# Designing an antibody Fv against a RelE/ParE family toxin

The target is a bacterial RelE/ParE family toxin from a type II toxin-antitoxin system. The site spans its N-terminal loop and strand, neighbouring helices, and a further loop and strand.

Target sequence: MTENTRPIGWVRAARKALAAFPPVVQDRINSALTIAAEGSKADIAKPLTGLGPRVMQVAVRYRTDTYRAVYTTEFKEELWVLHAFKKKSKKGVRTPRLEVELLRARLGHLRLELRK

Starting heavy and light chains: VH: QVQLVQSGAEVKKPGSSVKVSCKASGGFFRGYFIGWVRQAPGQGLEWVGSVLPLYGVTNYARKFQGRVTITADKSSNIAYMELTSLRFEDTAVYYCARDKNRYVYYNGKFISHPFDVWGQGTTVTVSS VL: QSALTQPPSASGSPGQSVTISCTGTYNDDDDDVYFSWYQQHAGKVPKLMIFEVYRRPSGVPDRFSGSKSGNTASLTVSGLQAEDEADYYCSSTDISSASLVFGGGTKLTVL

Numbering runs sequentially along each chain, without an antibody numbering scheme. All structures and outcomes here are computed predictions, untested by experiment. Each design is compared with the parent sequence, the best one so far.

## Design 1

Problem: Would heavy G27E with heavy Y103N improve on the parent sequence?

Solution: No, a large setback is predicted. In CDR-H3, Tyr103 packs on target Pro7, Gly9 and Trp80, and its backbone hydrogen-bonds to Ile8 and Trp10. Heavy Gly27, in CDR-H1, has no stable contact. The variant cannot be placed reliably. Losing the ring is a plausible cause, though neither replacement is tested alone.

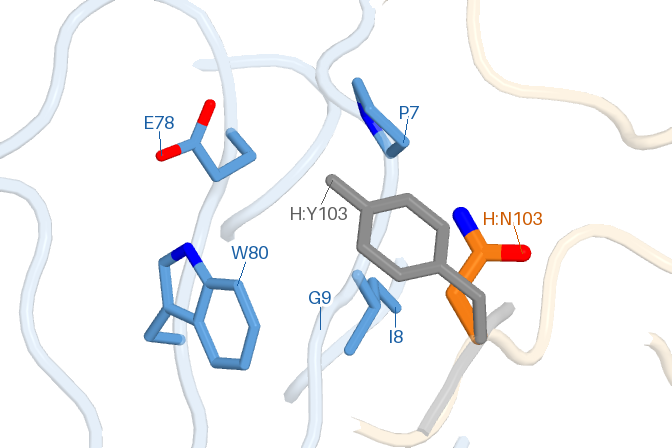
Heavy Y103N near target Pro7, Ile8, Gly9, Glu78 and Trp80, with the old side chain gray, the new one orange and target residues blue. Each close-up shows one of several predicted models, with close polar atoms joined by dashes; only those that persist from model to model count as bonds in the text.

## Design 2

Problem: Is heavy H113W with light D30Y worth synthesizing for tighter binding?

Solution: Probably not; predicted binding looks unchanged. Heavy Trp113 rests on target Arg15, where histidine had no steady contact. In CDR-L1, Tyr30 loses the aspartate's salt bridges to target Arg12 and Lys16. Light Asp31 takes over from Asp32 in pairing with Arg12, suggesting that this acidic loop can compensate.

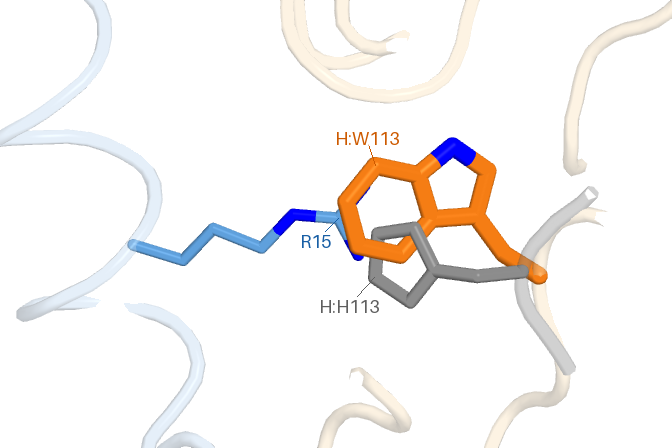
Heavy H113W beside target Arg15.

## Design 3

Problem: Is heavy Y103R with heavy Y106S affinity-enhancing, affinity-reducing or neutral?

Solution: Affinity-reducing, by prediction. The replacements remove the ring against target Pro7 and Trp80 and the CDR-H3 ring against Arg12, and the binding geometry becomes uncertain. Flexible arginine and small serine probably cannot supply those flat packing surfaces.

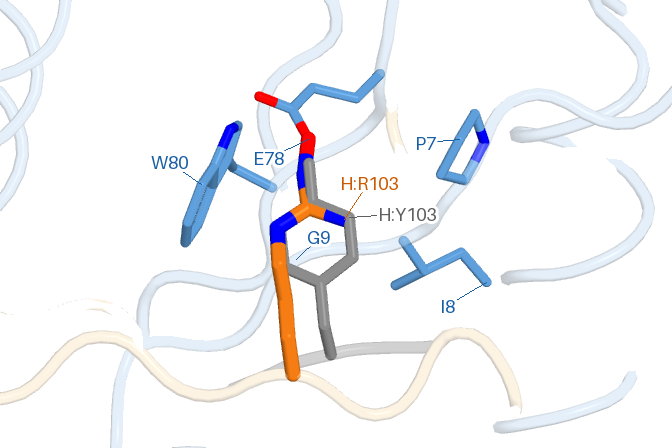
Heavy Y103R near target Pro7, Ile8, Gly9, Glu78 and Trp80.

## Design 4

Problem: Briefly, what does heavy R102Q do to binding?

Solution: It greatly improves predicted binding. Arginine hydrogen-bonded to target Asn30; glutamine instead packs on Ile8 and hydrogen-bonds to Trp10. Heavy Asn101 gains a bond to the target Arg6 backbone, while light Asp31 and Glu52 form salt bridges with Lys16 and Arg15. A shorter, neutral amide seems to fit better beside the target strand. This becomes the parent sequence.

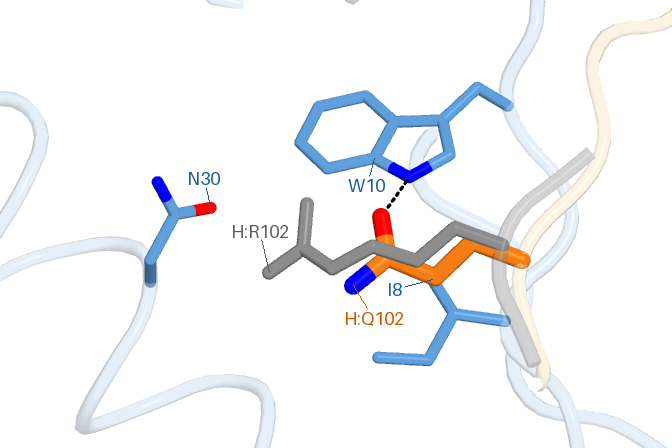
Heavy R102Q with target Ile8, Trp10 and Asn30.

## Design 5

Problem: Would switching to light Y34N with light I95L improve our binder?

Solution: No, the prediction is a lateral change. Tyr34 in CDR-L1 lies against target Arg15 and Ala19, which asparagine only grazes. Leucine keeps the CDR-L3 packing on Arg12. The ring at light 34 appears dispensable in this pairing.

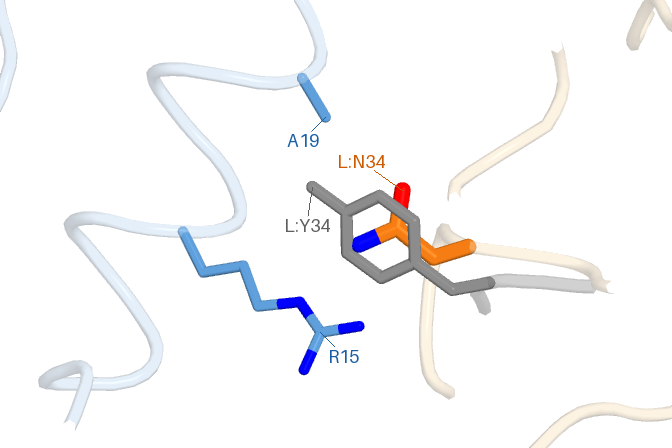
Light Y34N beside target Arg15 and Ala19.

## Design 6

Problem: Does light R55E merit synthesis if the goal is tighter binding?

Solution: No, it is predicted to bind far worse. Arg55 in CDR-L2 packs on target Asn30, whereas glutamate finds no lasting partner. Light Tyr34 also leaves target Ala19. These losses seem small for such a drop; repulsion from nearby target Asp27 may contribute.

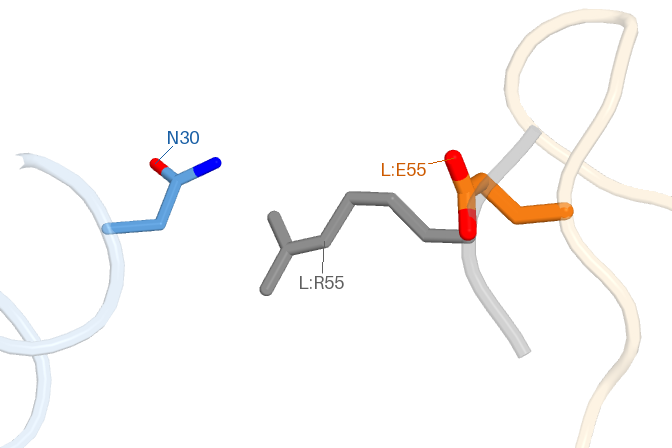
Light R55E beside target Asn30.

## Design 7

Problem: How would you classify the affinity effect of heavy F110L with light Y54F?

Solution: Affinity-reducing in the model. Phe110 in CDR-H3 covers target Trp80 and Leu114, but leucine reaches only Trp80. In CDR-L2, phenylalanine loses the tyrosine's hydrogen bond to target Asp27 and packs on Pro23 and Gln26. Heavy Gln102 also slips off Ile8. Reduced hydrophobic coverage may matter, but either replacement could be responsible.

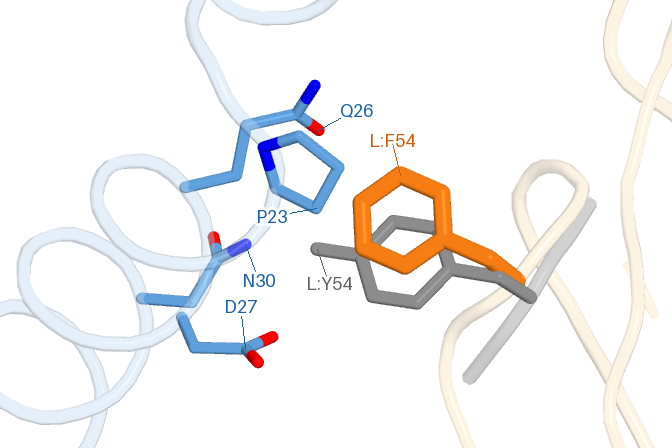
Light Y54F with target Pro23, Gln26, Asp27 and Asn30.

## Design 8

Problem: In short, how do heavy F28T and heavy Q102N affect binding?

Solution: No effect is predicted. Threonine gives up the CDR-H1 packing on target Asn4. Asn102 loses contact with target Ile8 but keeps the hydrogen bond to Trp10, suggesting that either amide can serve there.

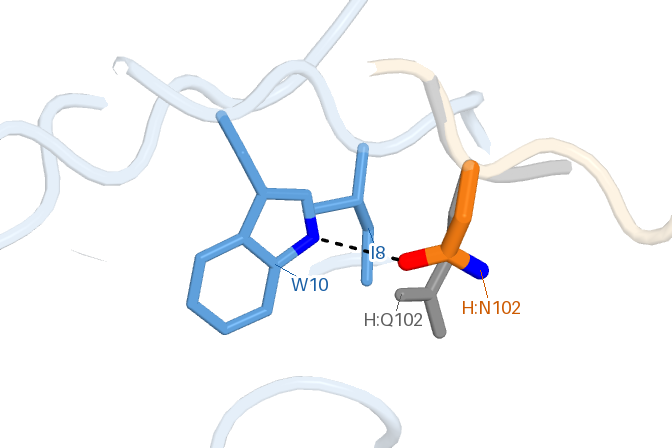
Heavy Q102N with target Ile8 and Trp10.

## Design 9

Problem: Would heavy F28L with heavy F110W be a step up from the parent sequence?

Solution: No, it is a sideways move in the model. Leu28 leaves target Asn4 and just brushes Glu3 and Thr5. Trp110 covers target Trp80 and Leu114 as phenylalanine did, so this hydrophobic patch apparently accepts either aromatic.

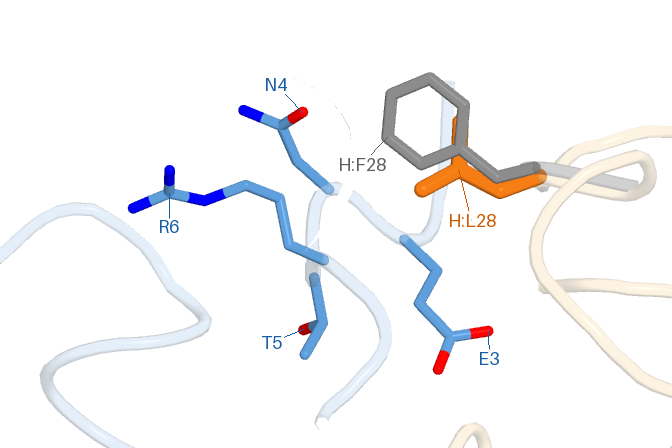
Heavy F28L near target Glu3, Asn4, Thr5 and Arg6.

## Design 10

Problem: Is heavy Y55F with light S97Q worth making for tighter binding?

Solution: Yes, likely worth it, as the predicted gain is large. In CDR-H2, Phe55 keeps the packing on target Leu114 but loses the hydrogen bond to Glu78. Light 97, in CDR-L3, has no steady contact before or after. The contacts do not explain the gain, and both replacements enter the parent sequence.

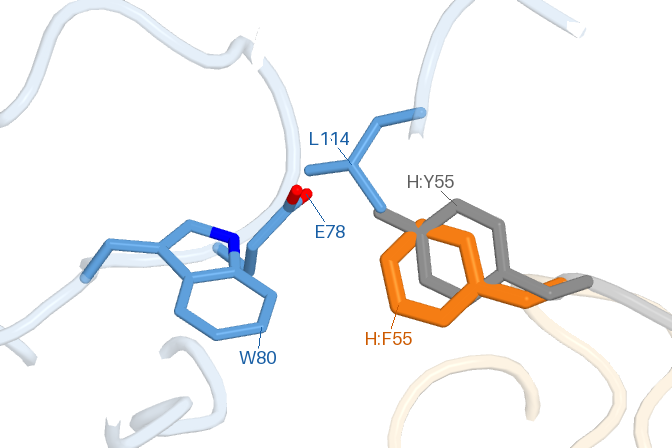
Heavy Y55F with target Glu78, Trp80 and Leu114.

## Design 11

Problem: Does heavy N101L with heavy Y105W enhance affinity, reduce it or leave it alone?

Solution: It sharply reduces predicted affinity. Both CDR-H3 positions keep their backbone pairing with the target strand. Leu101 adds packing on target Thr5, while Trp105 adds target Leu110 but loses the tyrosine's hydrogen bond to His109. Lost polar groups or extra bulk may be costly, though the largely preserved contacts leave the cause unclear.

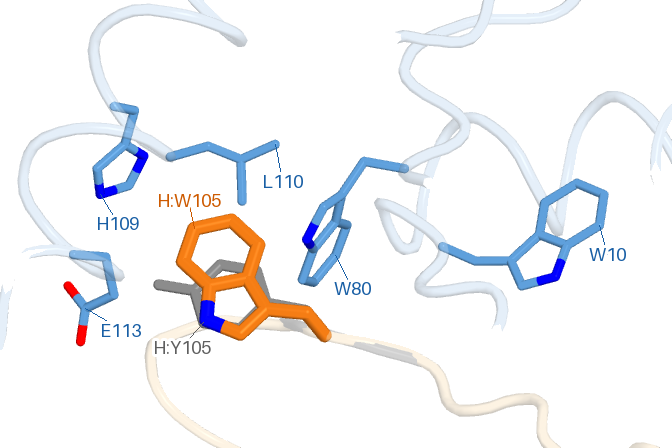
Heavy Y105W with target Trp10, Trp80, His109, Leu110 and Glu113.

## Design 12

Problem: Briefly, what do heavy L54F and light Y34F mean for binding?

Solution: They impair it, according to the prediction. Heavy Phe54 in CDR-H2 packs on target Glu77 and Glu78, as leucine did. Light Phe34 loses Arg15 and Ala19, but weakening those contacts was tolerated in design 5, so this is an incomplete explanation.

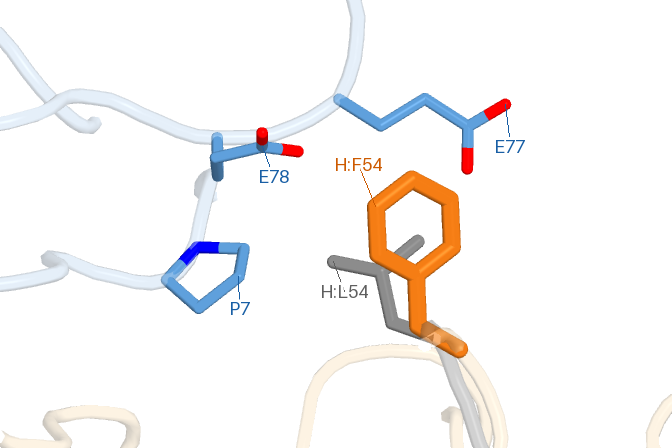
Heavy L54F near target Pro7, Glu77 and Glu78.

## Design 13

Problem: Would swapping in heavy Y103K with heavy Y106D improve our binder?

Solution: No, the model shows a severe setback. Charged side chains replace the rings against target Pro7, Trp80 and Arg12, and no dependable arrangement emerges. Aspartate might in principle pair with Arg12, but it does not rescue this combination.

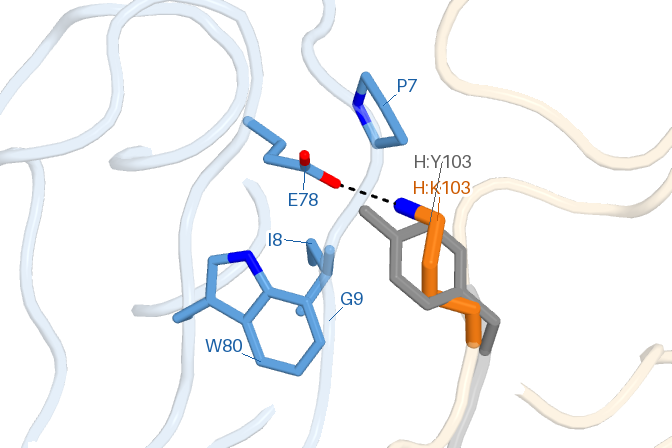
Heavy Y103K near target Pro7, Ile8, Gly9, Glu78 and Trp80.

## Design 14

Problem: Should we synthesize heavy Y103K with light Y34L for tighter binding?

Solution: No, it is expected to bind much worse. The rings against target Pro7 and Trp80 and against Arg15 and Ala19 are removed, and the complex is again poorly defined. Heavy Tyr106 is intact this time, pointing to loss of heavy Tyr103 as the likely common cause.

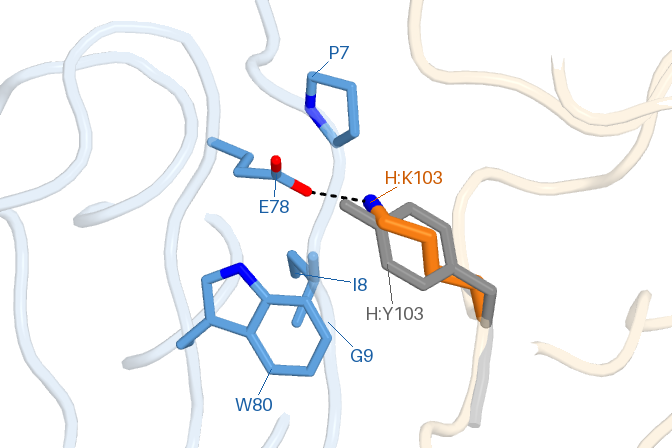
Heavy Y103K beside target Pro7, Ile8, Gly9, Glu78 and Trp80.

## Design 15

Problem: Is heavy F55H with light Y54W affinity-enhancing, affinity-reducing or neutral?

Solution: Affinity-enhancing, by prediction. Heavy His55 keeps target Leu114 while adding packing and a hydrogen bond to Glu78, which now also bonds to heavy Tyr103. Light Trp54 trades a hydrogen bond to target Gln26 for packing on Pro23. A polar ring plausibly suits the acid, and a broad ring the proline, but their contributions cannot be separated. Both are kept.

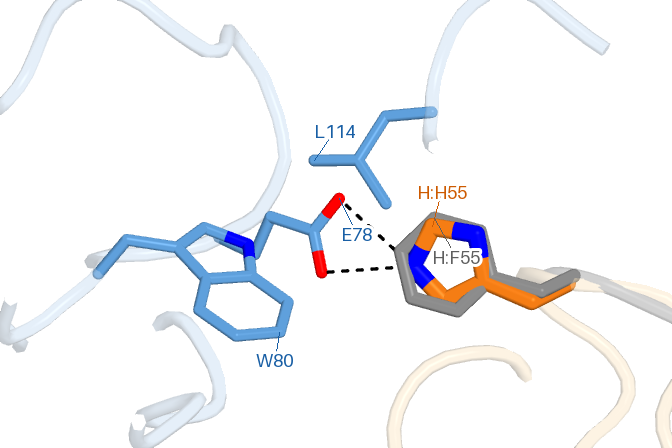
Heavy F55H with target Glu78, Trp80 and Leu114.

## What this target wants

Design 15 is the best overall, predicted to bind far better than the start through a confidently modelled interface. It carries heavy Y55H and R102Q, plus light Y54W and S97Q.

Final sequence: VH: QVQLVQSGAEVKKPGSSVKVSCKASGGFFRGYFIGWVRQAPGQGLEWVGSVLPLHGVTNYARKFQGRVTITADKSSNIAYMELTSLRFEDTAVYYCARDKNQYVYYNGKFISHPFDVWGQGTTVTVSS VL: QSALTQPPSASGSPGQSVTISCTGTYNDDDDDVYFSWYQQHAGKVPKLMIFEVWRRPSGVPDRFSGSKSGNTASLTVSGLQAEDEADYYCSSTDISQASLVFGGGTKLTVL

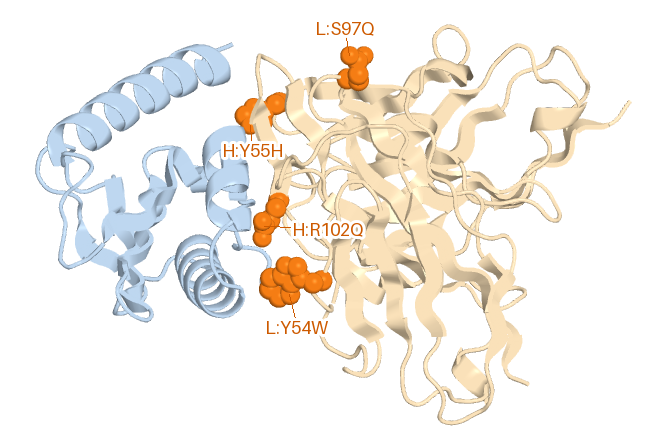
The final complex, with the target pale blue, the binder pale orange and side chains that differ from the start as orange spheres.

The predictions favor a CDR-H3 whose backbone, at heavy 101, 103 and 105, pairs with the target from Ile8 to Arg12. They favor tyrosine at heavy 103 against Pro7 and Trp80, a neutral amide at heavy 102 beside Trp10, and an aromatic at heavy 110 over Trp80 and Leu114. Heavy Asn101 and Tyr105 are best retained.

Around this core, the favored design places heavy His55 at target Glu78, light Trp54 on Pro23, and acidic light residues against Arg12 and Arg15. Heavy 28 appears tolerant.

The predictions argue against glutamate at light 55 and a return to arginine at heavy 102. Above all, they discourage trading heavy Tyr103 for asparagine, arginine or lysine: although always paired with another replacement, each leaves the complex without a reliable modelled structure.